Client: My target is the Hpt protein from Desulfovibrionaceae: MNNLEVINKEWLDSMASTKKEFLTKLFSVFLRDEPARVSKIRVALESESMDELKFLAHSLKGAAATMGADRVREACLNLEYSARDGDKKLSMKNLAQLEHEMKLVYDFMTEFVH

The starting design is an 83-residue minibinder: SWQERLQELLQELISLIEEAGVTPPEIIDVFKMIKRDAPELTKKQARQVFFLTVALFRHRRIAIGVPVTPEMEEVIKKIFKLL

Predicted starting complex, target first:
């Protein structure tokens, strides 16, 4: 099922033809900003603020899509749906998966910008 | 040329962002890099970098509770139509 790359290779290759300098700056912004968003997502779920959880998952999904982080985008979509349905148990599972996928992205981006 | 029009619109956008404050300089820097490098970018390359930068800009502004202003959004729309 999930044979997606951590960062979409085709997206990355097309962006790399532009300039590595641009990607380095943009990945640095992502690495700085998105851990706080994931923390807010966890707090929202723990507080059972399911509308906020849905909103934050949807927002991160957009960022992930634009960064070629397709596995994160899919994890965000699953979390958005479980939050919409008010399903806390499924949302906890989906958040754990999202956190795992985000770590893989952070590791990739950290190596890229180093 | 579309590059000159892009540079004009990016200068307008950068000015609005800098006047409003609160935006991380890293995001502003990428907009400035696109403006600087427009003559050596293809339209596709400019579109890809601009779309990504705008997505991060919007997400950052929402995260700090200061959404992108209607004035900024109008300039962004003009750039999207150009690219």
């Amino acid at each position: 099922m999930n044979n997606l790359e951590v960062i979409n290779k085709e997206w990355l290759d097309s962006m790399a033809s532009t300039k590595k300098e641009f990607l380095t700056k943009l990945f640095s912004v992502f690495l700085r900003d998105e851990p706080a968003r994931v923390s807010k997502i966890r707090v929202a779920l723990e507080s059972e603020s399911m509308d906020e959880l849905k909103f934050l998952a949807h927002s991160l999904k957009g960022a992930a899509a634009t960064m070629g982080a397709d596995r994160v985008r899919e994890a965000c979509l699953n979390l958005e749906y479980s939050a919409r349905d008010g399903d806390k148990k499924l949302s906890m599972k989906n958040l754990a998966q999202l956190e795992h996928e985000m770590k893989l992205v952070y590791d990739f981006m950290t190596e890229f910008v180093h | 040329s579309w590059q000159e029009r892009l540079q004009e619109l990016l200068q307008e956008l950068i000015s609005l962002i800098e006047e409003a404050g609160v935006t991380p300089p890293e995001i502003i820097d990428v907009f400035k890099m696109i403006k600087r490098d427009a003559p050596e970018l293809t339209k596709k390359q400019a579109r890809q970098v601009f779309f990504l930068t705008v997505a991060l800009f919007r997400h950052r502004r929402i995260a700090i509770g200061v959404p992108v202003t209607p004035e900024m959004e109008e300039v962004i729309k003009k750039i999207f139509k150009l690219l």

What is the site like?

Consultant: It is mostly helical, with a hydrophobic patch around target Phe22, Leu26 and Val29, bordered by charged residues such as Lys19, Arg32 and Arg37. The binder covers it with helices 2 and 3. All structures here are modeled, and every verdict on binding is a prediction drawn from them, not a measurement.

Client: With the starting design as the baseline, what do p.Gln48Lys and p.Thr53Ile do in helix 3?

Consultant: They come out about level in the prediction, so the baseline stays. Binder residue 48 moves from target Met15 to Trp11, and Ile53 rests against target Leu26, which threonine only grazes. The extra packing brings no evident gain.

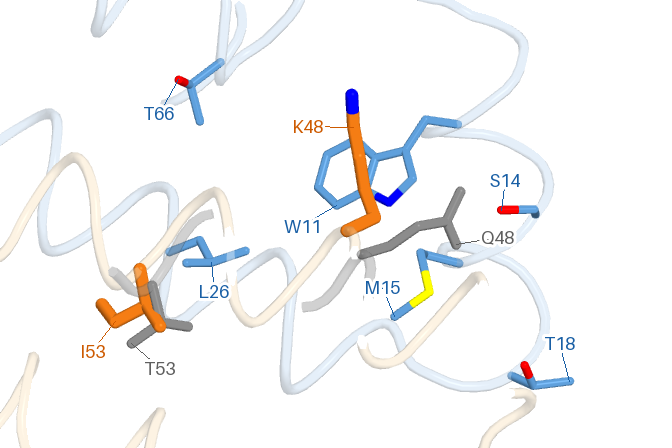
Binder p.Gln48Lys and p.Thr53Ile, old side chains gray and new ones orange, are shown with target Trp11, Met15 and Leu26 in blue. Here and below, any dashes link polar atoms that lie close in one sampled model; only those that persist from model to model count as bonds in the text.

Client: And p.Glu26Lys with p.Ile27Leu, in helix 2?

Consultant: That pair comes out far behind. In the baseline, binder Glu26 forms a salt bridge with target Arg32, and Ile27 touches target Val29. The variant cannot be placed reliably, so repulsion between lysine and Arg32 is only a plausible explanation.

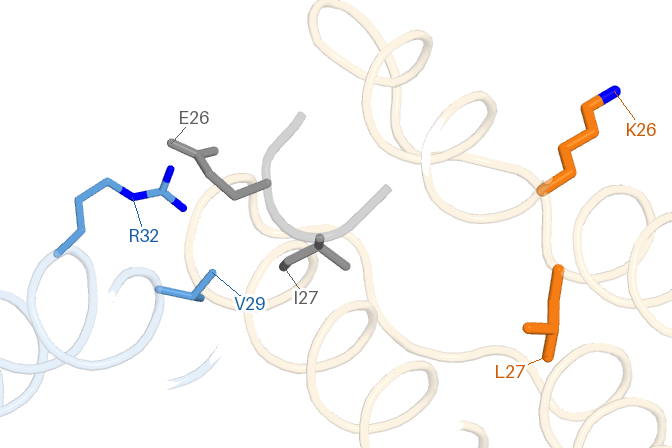
Binder p.Glu26Lys and p.Ile27Leu are overlaid on the baseline pose beside target Val29 and Arg32.

Client: What about p.Ser15Glu in helix 1, with p.Gln48Leu?

Consultant: The prediction is essentially unchanged. Binder position 15 has no lasting contact either way, while Leu48 trades target Met15 for Trp11, as lysine does.

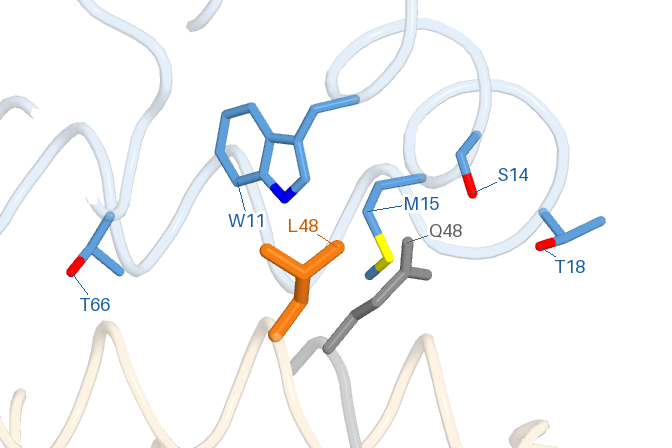
Binder p.Gln48Leu appears with target Trp11, Ser14 and Met15.

Client: How do p.Asp29Leu and p.Arg36Lys in helix 2 fare with p.Leu41Phe in the following loop?

Consultant: They come out behind. Baseline Asp29 and Arg36 pair with target Lys25 and Glu21, and binder Leu41 lies against target Phe22. Losing a charge pair or crowding the loop could matter, but there is no dependable model of the new complex.

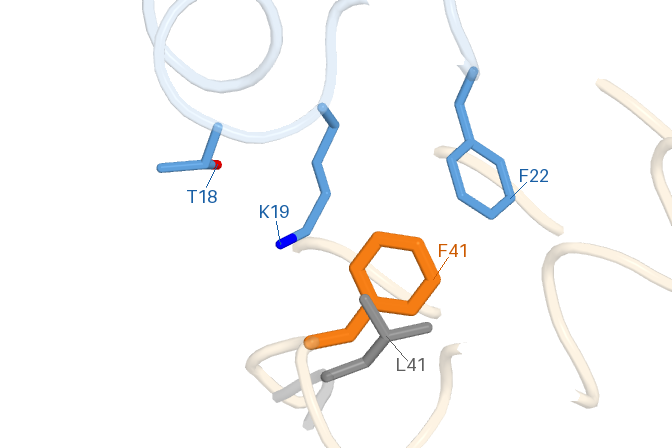
Binder p.Leu41Phe is shown near target Thr18, Lys19 and Phe22.

Client: What of p.Met33Lys in helix 2 and p.His59Ile in helix 3?

Consultant: The prediction puts them far behind. Binder Met33 lies across target Glu21, Phe22 and Lys25, while His59 hydrogen-bonds to target Ser59 and touches target Arg37 and Ala63. Lysine would bring positive charge near Lys25, and isoleucine's side chain cannot hydrogen-bond. Either may hurt, though the variant's placement is uncertain.

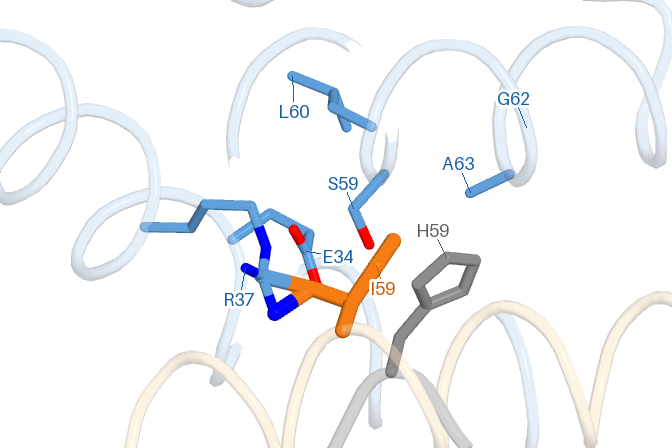
Binder p.His59Ile appears among target Arg37, Ser59 and Ala63.

Client: And p.Val30Asn in helix 2 with p.Val49Met in helix 3?

Consultant: That trial is roughly a tie. Binder Asn30 gives up target Leu26 for Phe22, hydrogen-bonding to its backbone, and Met49 shifts from target Thr18 to Lys19. Binder Glu40 loses its salt bridge to Lys19, so gains and losses may cancel.

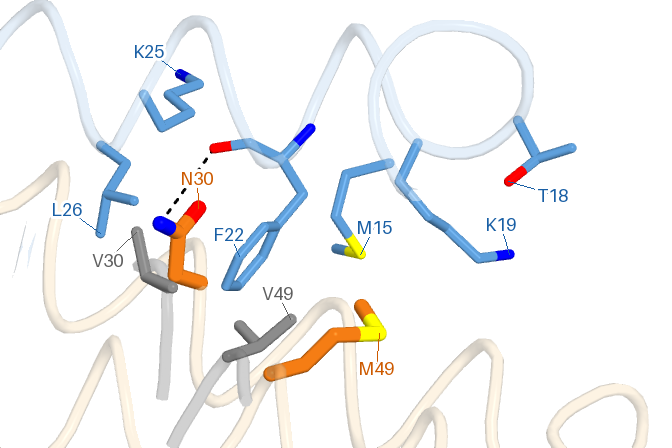
Binder p.Val49Met and p.Val30Asn are drawn with target Thr18, Lys19, Phe22 and Lys25.

Client: What happens with p.Met33Ile and p.His59Asn?

Consultant: They come out behind in the prediction. Binder Ile33 keeps methionine's partners. Asn59 still hydrogen-bonds to target Ser59, but lacks histidine's bond to its backbone and the surrounding packing. That thinner contact may cost something here, though neither mutation is tested alone.

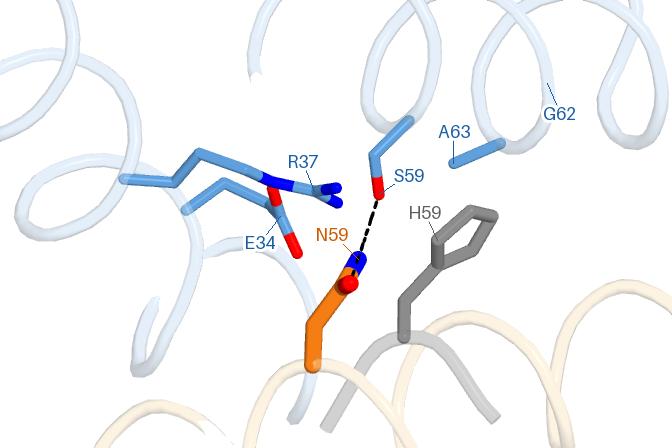
Binder p.His59Asn is shown with target Glu34, Arg37 and Ser59.

Client: How about p.Glu26Arg, p.Ile34Leu and p.Asp37Lys, all in helix 2?

Consultant: This variant comes out far behind. Baseline Glu26 and Asp37 pair with target Arg32 and Lys19, while Ile34 only brushes target Phe22. No trustworthy pose emerges, but putting positive side chains opposite both basic residues probably turns attraction into repulsion.

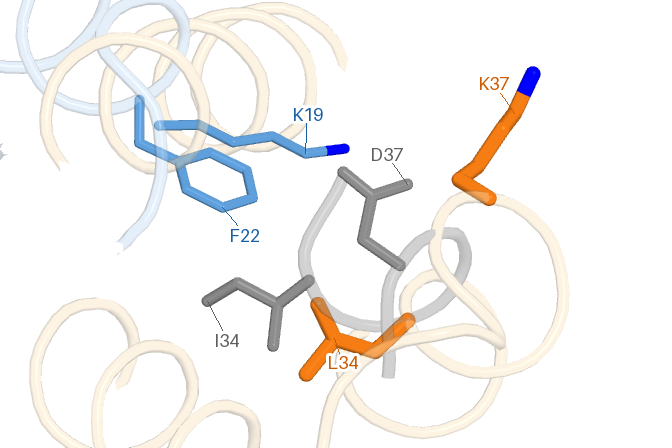
Binder p.Asp37Lys and p.Ile34Leu are superimposed on the baseline pose near target Lys19 and Phe22.

Client: And p.Gln45Glu with p.Leu56Phe, in helix 3?

Consultant: They come out about even with the baseline. Binder residue 45 moves its hydrogen bond from the backbone of target Ser17 to Thr18. Phe56 keeps target Leu26 and Met67 and exchanges Val29 for Phe30, suggesting that this patch accepts a larger hydrophobic group.

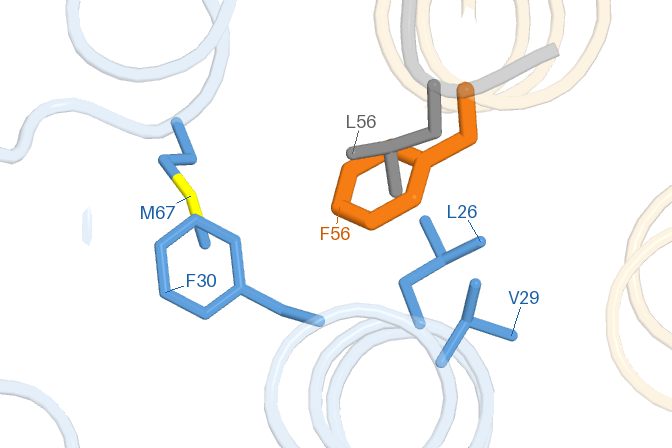
Binder p.Leu56Phe sits among target Leu26, Val29, Phe30 and Met67.

Client: What does p.Val49Gln do alongside p.His59Asn?

Consultant: The pair comes out far ahead in the prediction and becomes the baseline. Binder Gln49 keeps valine's contact with target Phe22 and adds a hydrogen bond to Thr18. Asn59 hydrogen-bonds to target Arg37 and the Ser59 backbone, whereas histidine only leans on that arginine. Both amides seem suited to these polar neighbors. Since Asn59 also appears in a variant that falls behind, its companion mutation evidently matters.

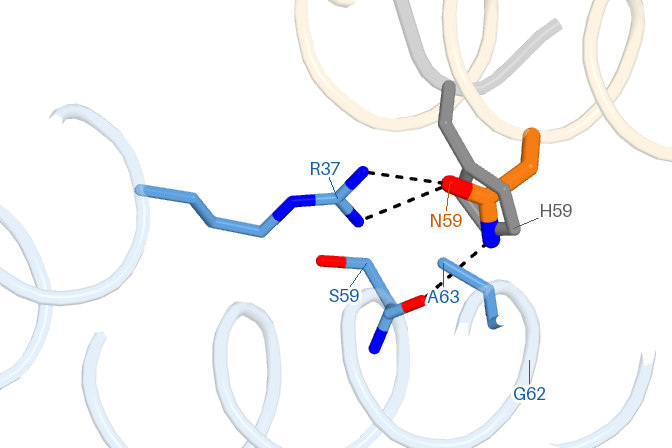
Binder p.His59Asn is drawn beside target Arg37, Ser59 and Ala63.

Client: On that baseline, what about p.Val30Leu, plus p.Leu52Ala and p.Ala63Asp in helix 3?

Consultant: Together they come out far ahead, and all three carry forward. Binder Leu30 reaches target Lys25 and Leu26 as well as valine's partner, Phe22. Ala52 keeps target Leu26 and exchanges Met15 for Thr66. Where binder Ala63 scarcely reaches the surface, aspartate forms salt bridges with target Arg37 and Lys40. Binder Lys44 also gains one with target Glu10. Charge matching and a better fit may both contribute, but their shares cannot be separated.

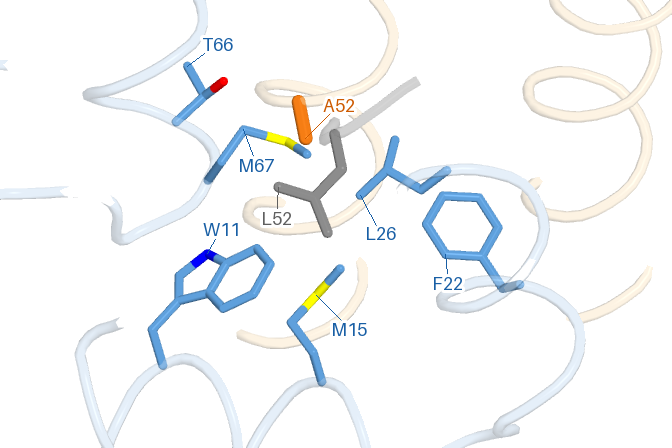
Binder p.Leu52Ala is shown with target Met15, Leu26 and Thr66.

Client: And p.Ala55His with p.Asp63Trp, both in helix 3?

Consultant: They land far behind in the prediction. Binder Trp63 touches target Ala36 and Lys40 but forfeits aspartate's salt bridges. His55 adds target Gly62 to alanine's partners, target Ala63 and Thr66, and binder Lys44 loses target Glu10. Lost charge pairing is a likely cause, perhaps with crowding at position 55.

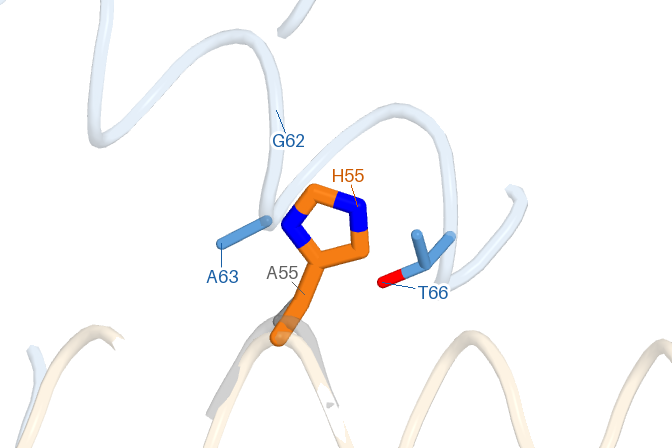
Binder p.Ala55His appears opposite target Gly62, Ala63 and Thr66.

Client: How do p.Gln49Lys, p.Leu56Met and p.Asn59Met compare?

Consultant: They come out behind the baseline. Binder Lys49 retains target Met15 and Phe22, adding a backbone hydrogen bond, and Met56 swaps target Leu26 for Met67. Met59 offers packing in place of asparagine's hydrogen bonds, which in this baseline go to target Glu34 and Ser59. Binder Arg60 also loses its salt bridge with target Asp33. These polar losses may outweigh the gains.

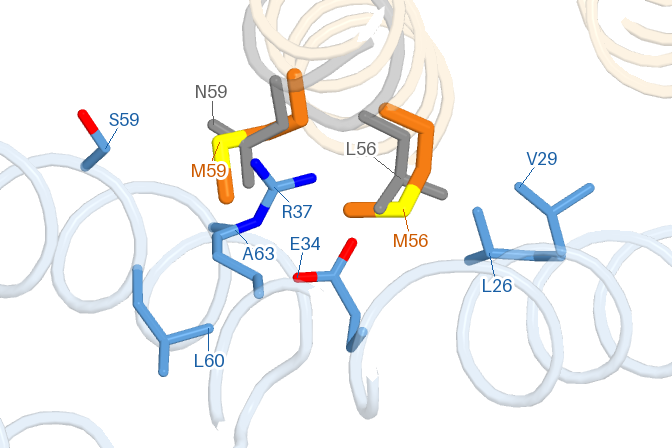
Binder p.Asn59Met and p.Leu56Met are shown with target Leu26, Val29, Glu34 and Ser59.

Client: What about p.Glu26Asn and p.Glu40Tyr, at opposite ends of helix 2?

Consultant: In the prediction, they come out behind. Binder Asn26 touches target Val29 instead of pairing with Arg32, and Tyr40 gives up target Lys19 without finding a steady partner. The link from binder Arg60 to target Asp33 goes too, so weaker charge pairing is a reasonable inference.

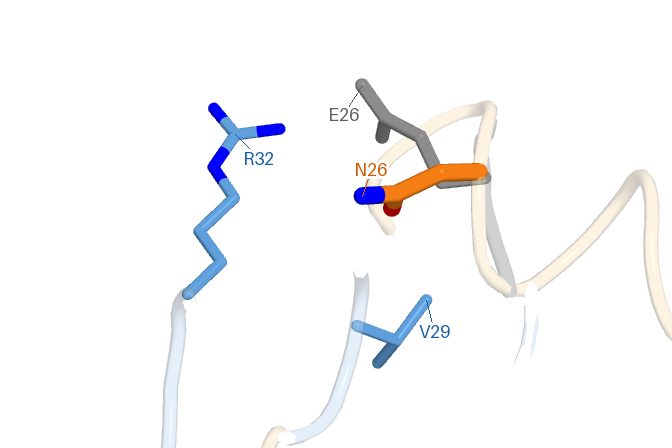
Binder p.Glu26Asn lies near target Val29 and Arg32.

Client: And p.Glu40Gly with p.Gln48Leu?

Consultant: The result is about level, and the baseline stays. Binder Gly40 loses the bridge to target Lys19, while Leu48 keeps target Trp11 and Met15 but drops a hydrogen bond to Ser14. Glu40 thus looks dispensable, which points toward binder position 26 as the previous trial's problem.

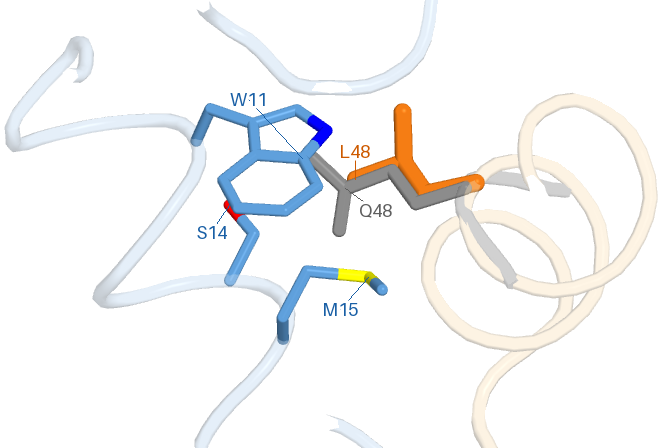
Binder p.Gln48Leu is drawn against target Trp11, Ser14 and Met15.

Client: What comes of p.Arg36Trp and p.Ala55Thr?

Consultant: That combination comes out behind. Binder Trp36 makes no stable contact to replace arginine's salt bridge with target Glu21. Thr55 reaches target Gly62, as histidine does, and again binder Lys44 loses target Glu10. Extra bulk at 55 may shift the helix, though neither trial isolates it.

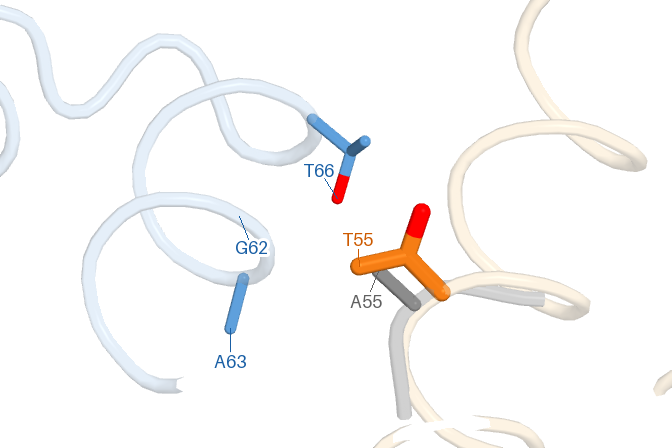
Binder p.Ala55Thr is shown beside target Gly62, Ala63 and Thr66.

Client: And p.Ala52Thr with p.Asn59Thr?

Consultant: They come out far behind in the prediction. Binder Thr52 keeps target Leu26, adds Met15 and hydrogen-bonds to the Thr66 backbone. Thr59, however, only skims target Arg37 and Ser59, and binder Gln45 loses its bonds to target Ser14 and Ser17. Threonine may be too short to replace asparagine's hydrogen bonds.

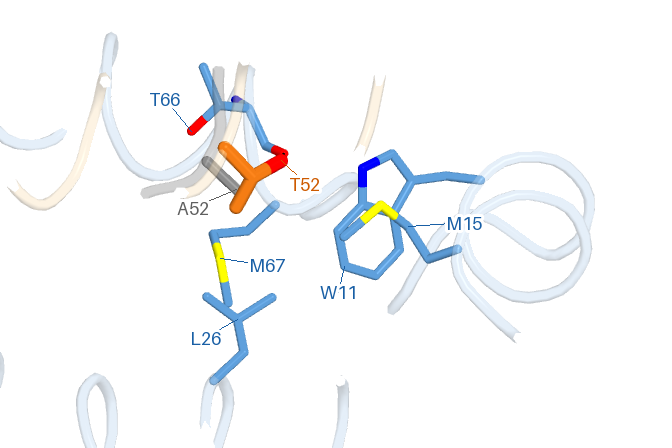
Binder p.Ala52Thr appears with target Met15, Leu26 and Thr66.

Client: Which design is best overall?

Consultant: The one carrying p.Val30Leu, p.Val49Gln, p.Leu52Ala, p.His59Asn and p.Ala63Asp. It comes out far ahead of the start, with a confidently modeled interface: SWQERLQELLQELISLIEEAGVTPPEIIDLFKMIKRDAPELTKKQARQQFFATVALFRNRRIDIGVPVTPEMEEVIKKIFKLL

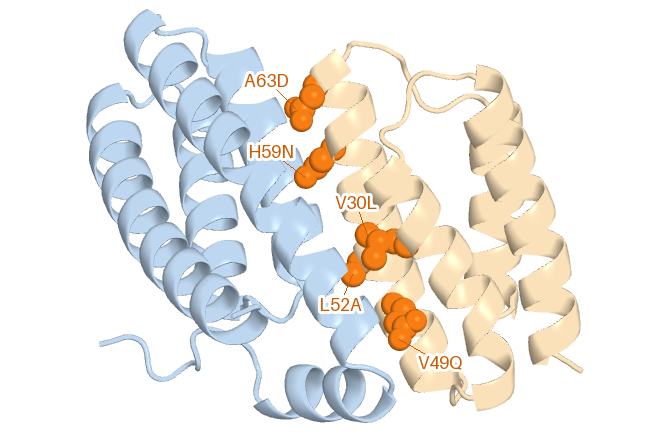
The whole final complex shows the target in pale blue and the binder in pale orange, with side chains that differ from the start as orange spheres.

Client: So what does this target want from a binder?

Consultant: The predictions favor hydrophobic side chains at binder positions 30, 33 and 56, covering the patch around target Phe22, Leu26 and Val29, with small alanines at 52 and 55 against target Thr66. They favor binder Gln49 and Asn59 together, the latter hydrogen-bonding around target Ser59. At the rim, they favor acids at binder 26, 37 and 63, facing target Arg32, Lys19 and the Arg37 and Lys40 pair, respectively. Binder positions 40 and 48 look tolerant.

Because the mutations come in groups, each single-position preference is an inference. With that caveat, the predictions argue against positive charge at binder 26, 33 or 37, losing Arg36, enlarging Ala55, a bulky aromatic at 63, and hydrophobic side chains or threonine at 59.